The target is a protein adenylyltransferase, possibly a single domain of it.

Target sequence: MKKSLSDIKEILKKHEEELKEKYKIKEIGIFGSYLRGEAKESSDVDILVEFRPDAKISLLDFVELENYLSELLGVKVDLVERSALKQRIGKQILNEVIYL

Starting minibinder sequence: SSRILSDKQVRNVRRAFKHLARVLSPEQQKGLRDALEKAGREKRAVAKAFADIGLAMINAPKLFTENGISEEAARFSGRMFLRFAEDLLAQ

The two are predicted to dock like this:
């Protein structure tokens, strides 16, 4: 059974404070197919994260966060870091993203 | 710590490559992929491949702005890759 966007938001909001403190997150949001109502049962949940400027995040930390979010939501998460957004494609994502 | 990556570490490397590819040109992706293929599961060689690209992003971020990210974004990403190399060697 596929989780709804509303379900995903509620789970993330419940854990927001813990996530932000543990992973040094400035902002976290949802975008992509779940947001646009185009998600299929096999669709990943696209999550955008921006870390605090002084955060010392490794790619291992990033992968572990992605895994944790997948476990928390019960759906595979595709995690995207804000600085990885390209200028043109990134504008589209930033216009649609729903932050917590 | 072993000289050879465990299965879990190999999965982490593949996941790391997926995320790194977002900030690399096709040519830069091929360069890293070739280096990782040569390295196989050899921990030091894999760590060197990520460290080399991470240091390039930190020291010469302009080479990565053609991919559509800022110099500051390249430096931030570069530090993430360098730290990943350090994490691999520490395990």
């Amino acid at each position: 059974m596929k989780k709804s966007l509303s379900d995903i938001k509620e789970i993330l909001k419940k854990h927001e404070e813990e996530l932000k403190e543990k992973y040094k997150i400035k902002e976290i949001g949802i975008f992509g197919s779940y947001l646009r109502g185009e998600a299929k049962e096999s669709s990943d949940v696209d999550i955008l994260v921006e870390f605090r400027p002084d955060a010392k995040i490794s790619l291992l930390d990033f992968v572990e966060l992605e895994n944790y979010l997948s476990e928390l939501l019960g759906v595979k998460v595709d995690l995207v870091e804000r600085s990885a957004l390209k200028q043109r494609i990134g504008k589209q994502i930033l216009n649609e993203v729903i932050y917590l | 710590s072993s000289r050879i990556l465990s299965d879990k570490q190999v999965r982490n490397v593949r996941r790391a490559f997926k995320h790194l590819a977002r900030v690399l040109s096709p040519e830069q992706q091929k360069g890293l992929r070739d280096a990782l293929e040569k390295a196989g599961r050899e921990k030091r060689a894999v760590a060197k491949a990520f460290a080399d690209i991470g240091l390039a992003m930190i020291n010469a971020p302009k080479l990565f702005t053609e991919n559509g990210i800022s110099e500051e974004a390249a430096r931030f990403s570069g530090r993430m890759f360098l730290r990943f190399a350090e994490d691999l060697l520490a395990q």

All structures and changes in binding described here are computational predictions, and none has been checked by measurement.

With H19Y in helix 1 of the binder, affinity for the target is predicted to decrease. In the starting design, which serves as the parent, His19 rests against target Phe62 and hydrogen bonds to target Glu66. The tyrosine variant cannot be placed on the target with confidence, so its contacts are unknown. The longer phenol side chain may be unable to satisfy both partners in the space that suits an imidazole. His19 stays.

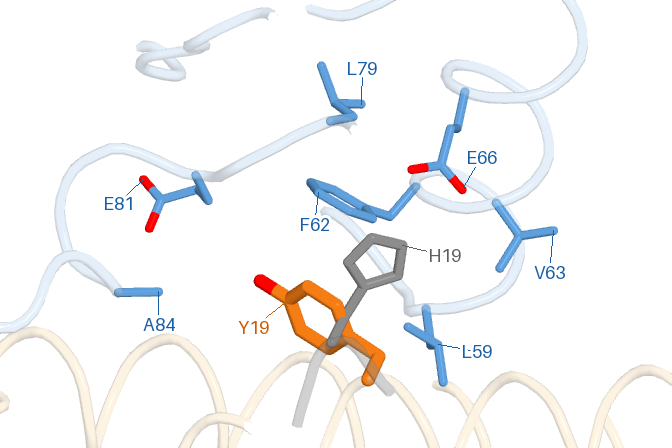
H19Y, with the old side chain in gray, the new one in orange and target residues, including Phe62, Glu66 and Leu79, in blue. Here and below, any dashes link polar atoms that lie close in one sampled model; the text follows the consensus of the predictions, so the two can differ.

The model suggests that F76K, in helix 5, leaves affinity lower than before. The parent's Phe76 lies against target Phe51 and Glu81, whereas the lysine design yields no reliable complex. Although a lysine might seem a natural partner for the glutamate, a flat ring probably covers this surface better than a flexible, charged chain. The mutation is dropped.

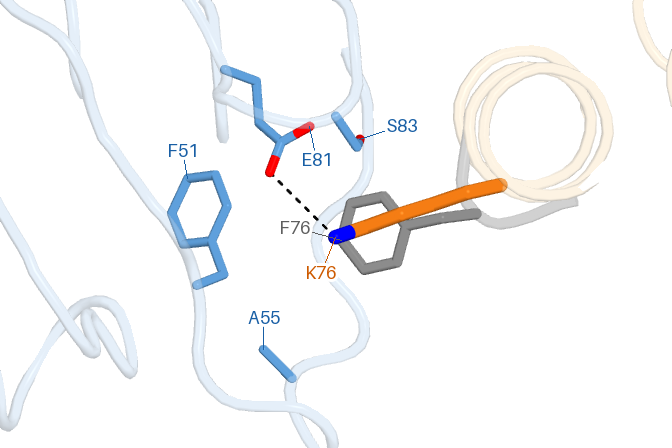
F76K beside target Phe51, Ala55, Glu81 and Ser83.

As for F84W, further along helix 5, the binder is predicted to end up binding worse. Binder Phe84 covers two hydrophobic target residues, Leu59 and Leu60, and with tryptophan the binding arrangement becomes uncertain. Since tryptophan is also hydrophobic, the size or shape of its double ring is the likelier problem. The parent keeps Phe84.

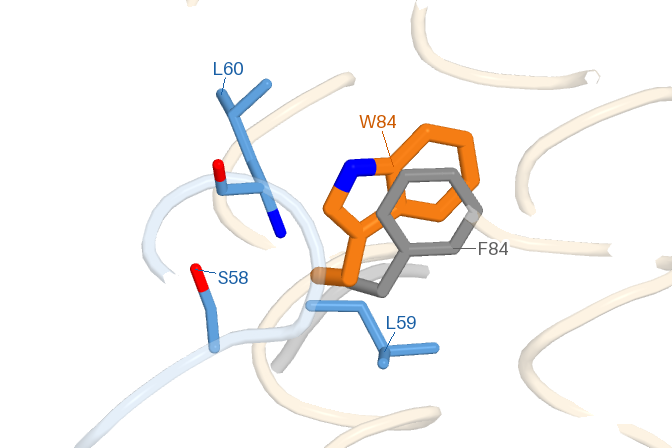
F84W with target Ser58, Leu59 and Leu60.

With N67W in helix 4, predicted affinity stays about level. Binder Asn67 only grazes target Lys86, while the tryptophan lies against it more fully. An aromatic ring can pair well with the hydrocarbon part of a lysine, but covering this flexible loop residue seems to add little. The mutation is not carried forward.

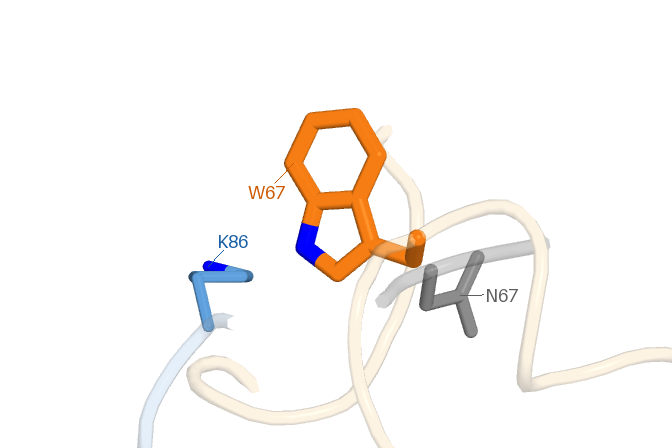
N67W next to target Lys86.

The model suggests that R83E, a charge reversal in helix 5, lowers affinity. The parent's Arg83 runs alongside target Lys56 and Ser58, and the glutamate design has no dependable bound structure. The old contacts do not explain the loss, because a nearby lysine would ordinarily welcome an acid. Arg83 is retained.

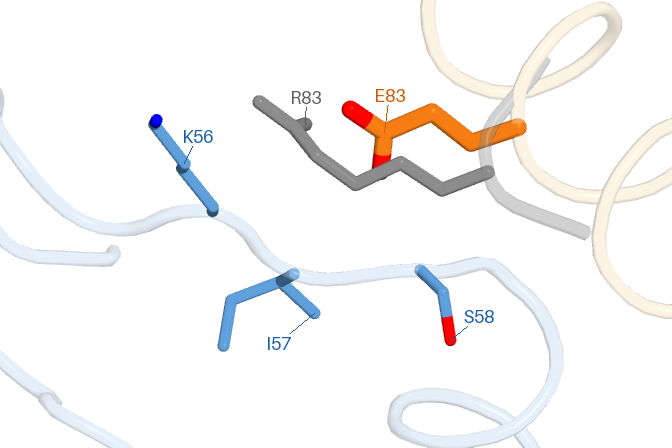
R83E near target Lys56, Ile57 and Ser58.

As for A73K, also in helix 5, the binder comes out weaker in the prediction. Binder Ala73 sits against target Ser83, and the model finds no convincing way to seat the lysine variant. A methyl group lets the two surfaces approach closely, so a long, charged side chain plausibly crowds this spot. The parent is unchanged.

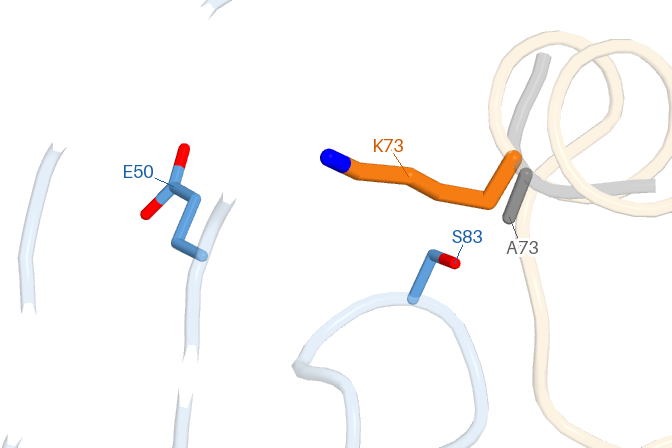
A73K with target Glu50 and Ser83.

With S77H, one turn further along helix 5, affinity is predicted to increase. Binder Ser77 hardly reaches target Ser83. Histidine hydrogen bonds to both Glu81 and Ser83 of the target and fits against its Glu81 and Ala84. Elsewhere, binder Lys18 gains a salt bridge to target Glu66, and binder Phe76 loses contact with target Phe51. The imidazole probably helps by carrying polar atoms across a gap that serine is too short to span. This design becomes the parent.

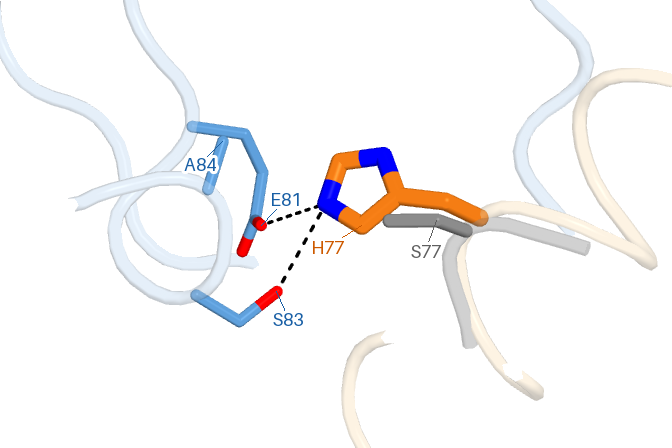
S77H among target Glu81, Ser83 and Ala84.

The model suggests that R22L, in helix 1, leaves affinity below that of the new parent. Binder Arg22 forms a salt bridge with target Asp78 and a hydrogen bond to the backbone of target Leu79. Leucine can make neither and merely brushes target Ala84. The bridge from binder Lys18 to target Glu66 also disappears. This target strand appears to call for a long, positively charged hydrogen bond donor, and Arg22 stays.

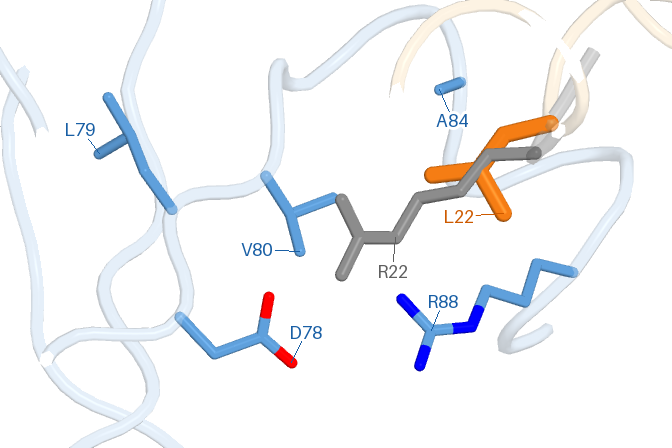
R22L with target residues including Asp78, Leu79 and Ala84.

As for R15K, in the same helix, the binder is expected to bind about as well as before. Binder Arg15 leans on target Val63, forms a salt bridge with target Glu66 and hydrogen bonds to target Asn67. Lysine preserves the valine and asparagine contacts but gives up the salt bridge, which suggests that this ion pair contributes little overall. The mutation is not kept.

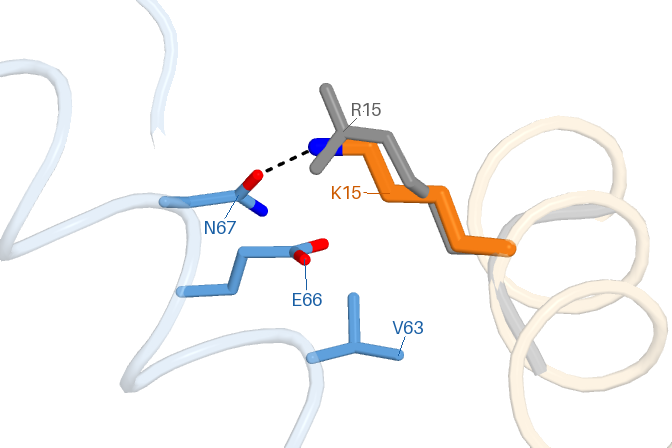
R15K facing target Val63, Glu66 and Asn67.

With R15Q at the same position, predicted affinity rises. Glutamine maintains the contacts with target Val63 and Asn67 and replaces arginine's salt bridge to target Glu66 with a hydrogen bond. Binder His77 meanwhile stops leaning on target Ala84. A shorter, neutral amide may serve both polar partners at a lower cost in lost solvation and flexibility than a charged group. R15Q joins S77H in the parent.

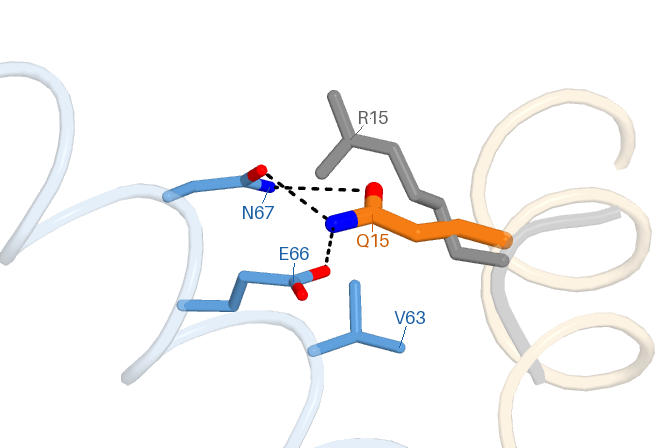
R15Q facing target Val63, Glu66 and Asn67.

The model suggests that I69L, in the loop before helix 5, leaves affinity roughly where it was. Both isomers rest on target Ala84, so the position of the branch seems unimportant here. Binder Lys18 loses its salt bridge to target Asp78 without an evident net penalty. The parent keeps Ile69.

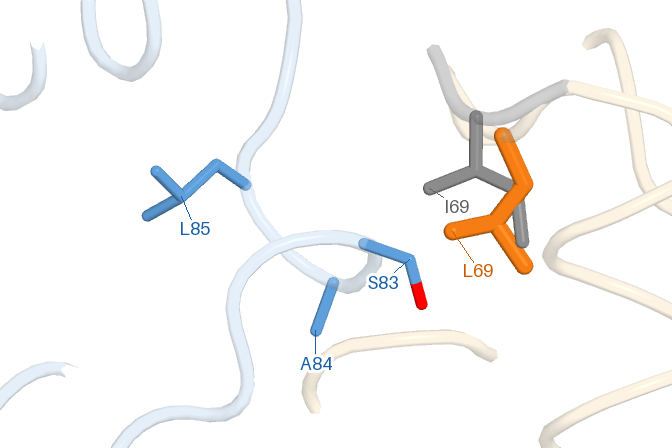
I69L beside target Ser83, Ala84 and Leu85.

As for F81A, in helix 5, the binder is predicted to end up binding better. Binder Phe81 presses on target Leu59, which alanine scarcely reaches. However, binder Leu20 in helix 1 and Phe50 in helix 3 now both contact that leucine. Removing the ring probably lets target Leu59 settle deeper among the binder's helices, so that a smaller side chain gives a closer hydrophobic fit. The parent now carries S77H, R15Q and F81A.

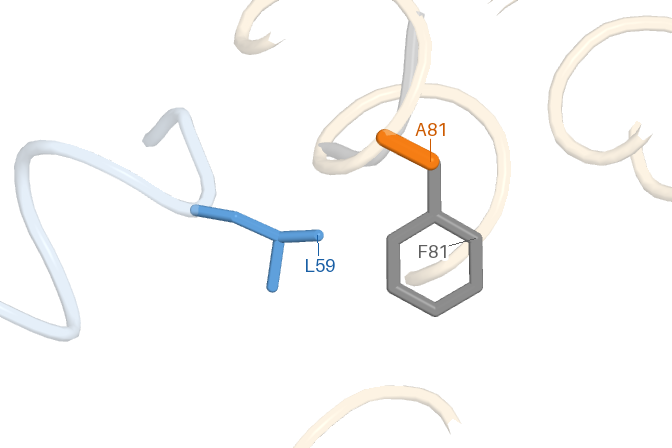
F81A next to target Leu59.

With F76Y, affinity is expected to stay put. Tyrosine lies against target Glu81 just as the parent's phenylalanine does, and binder Arg83 picks up a hydrogen bond to the backbone of target Ile57. Taken with the earlier lysine design, this suggests that the aromatic ring is the useful feature and a hydroxyl is simply tolerated. Phe76 remains in the parent.

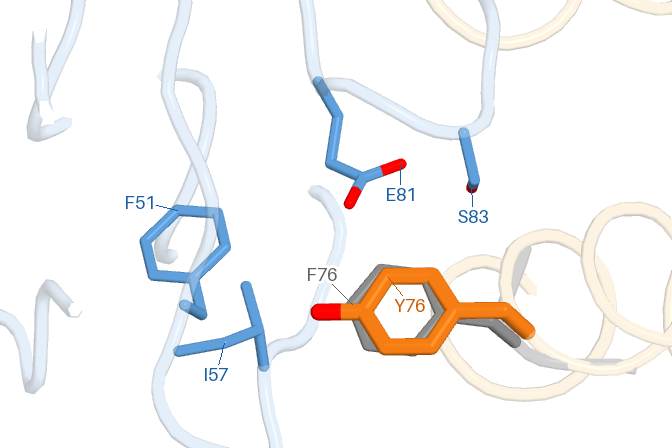
F76Y with target Phe51, Ile57, Glu81 and Ser83.

The model suggests that R83Q makes little difference to affinity. Binder Arg83 contacts target Lys56 and Ser58, while glutamine retains only the serine contact. Neither the positive charge nor the reach to the lysine therefore appears essential. The earlier glutamate result may reflect a cost of negative charge, although that design had a different parent. The mutation is not adopted.

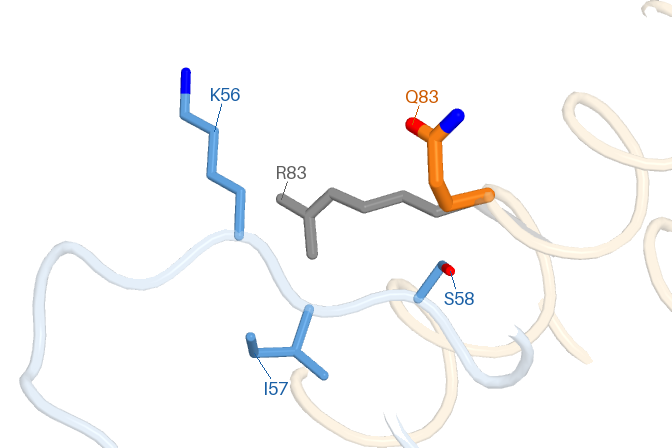
R83Q near target Lys56, Ile57 and Ser58.

As for D87E, near the end of helix 5, modelled binding is much the same as the parent's. Like binder Asp87, glutamate hydrogen bonds to target Ser58 and touches target Leu60, but it also brings its charge close to target Asp61. Binder Arg83 gains a hydrogen bond to the backbone of target Ile57. The repulsion and the new bond may offset each other, or both may be minor. The parent keeps Asp87.

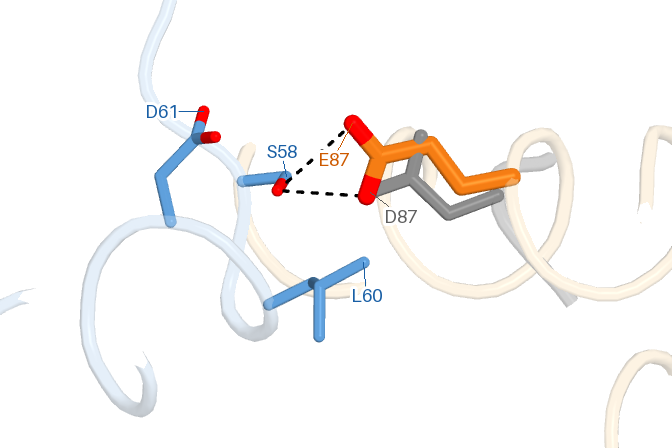
D87E with target Ser58, Leu60 and Asp61.

With D87V, predicted affinity again holds about steady. Valine cannot make aspartate's hydrogen bond and only skims target Ser58 and Leu60, while binder Met80 loses its contact with target Phe62. That these losses are tolerated suggests that the acid at binder position 87 is not a major anchor. The parent is unchanged.

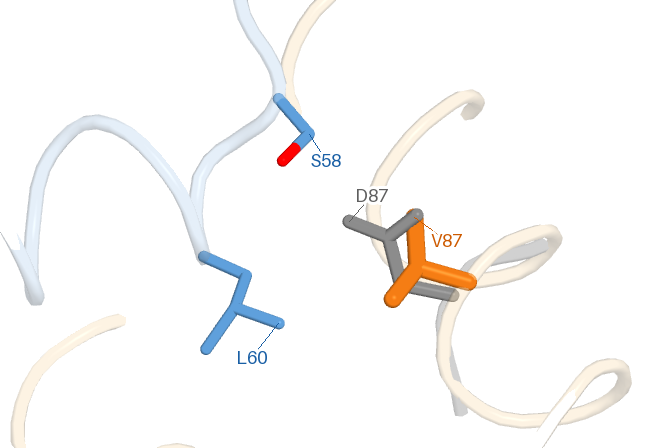
D87V beside target Ser58 and Leu60.

The model suggests that Q28M, in helix 2, leaves affinity about where it was. Neither glutamine nor methionine makes a persistent contact with the target, which is probably why exchanging a polar side chain for a hydrophobic one matters so little. The binder keeps Gln28.

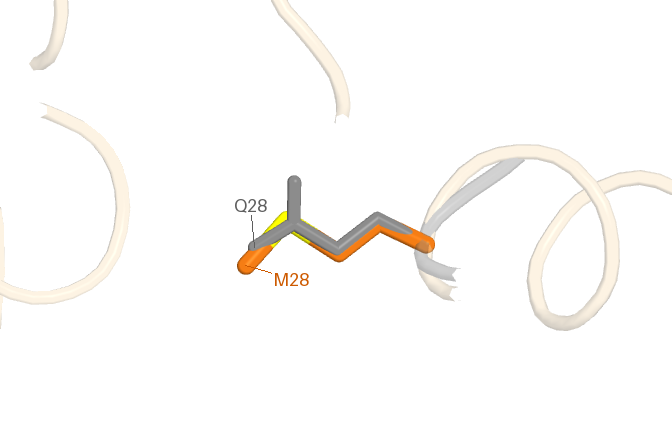
Q28M, with no target residue close enough to be drawn.

As for F84L, the binder is predicted to bind about as well as the parent. Leucine covers target Leu59 and Leu60 as phenylalanine does. Around it, binder Asn12 shifts from target Leu60 to Val63, binder His19 settles against target Glu66, and binder Asp87 comes near the like charge of target Asp61. Binder Lys18 loses its bridge to target Glu66, and binder Met80 its contact with target Phe62. Set beside the tryptophan design, this points to a need for moderate hydrophobic bulk, with or without a ring. The mutation is not kept.

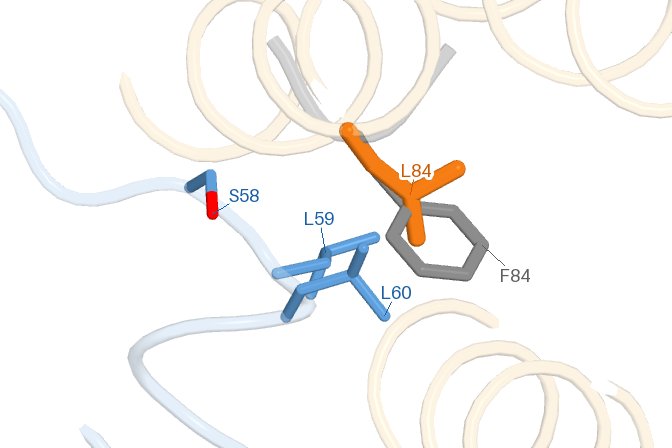
F84L with target Ser58, Leu59 and Leu60.

The best design overall combines R15Q, S77H and F81A, and is predicted to bind far better than the starting design.

Final sequence: SSRILSDKQVRNVRQAFKHLARVLSPEQQKGLRDALEKAGREKRAVAKAFADIGLAMINAPKLFTENGISEEAARFHGRMALRFAEDLLAQ

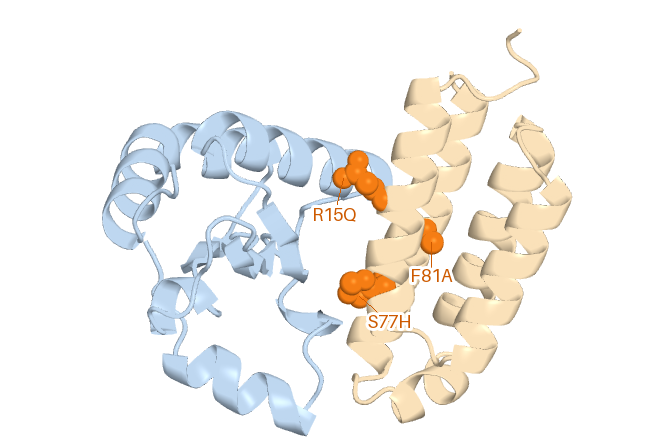
The final complex, with the target in pale blue, the binder in pale orange and the side chains changed by R15Q, S77H and F81A as orange spheres.

Against this target, the predictions favor a close hydrophobic fit around its Leu59 and Leu60. Binder Ala16, Leu20, Phe50, Met80 and Phe84 surround target Leu59, and Met80, which was never varied, also shares a backbone hydrogen bond with it. Alanine is preferred to phenylalanine at binder position 81, apparently because it leaves room, while position 84 accepts phenylalanine or leucine.

Around this patch, the predictions favor polar side chains of suitable reach: binder Gln15 for target Glu66 and Asn67, binder His19 for target Phe62 and Glu66, binder Arg22 for target Asp78 and the Leu79 backbone, and binder His77 for target Glu81 and Ser83. They also favor a small residue at binder position 73 and an aromatic one at 76. Binder positions 28, 67, 69 and 87 are indifferent to the substitutions tried, and 83 takes arginine or glutamine. The changes to avoid, on these predictions, are extra bulk at binder positions 19 and 84, lysine at 73 or 76, glutamate at 83, and a hydrophobic replacement for Arg22.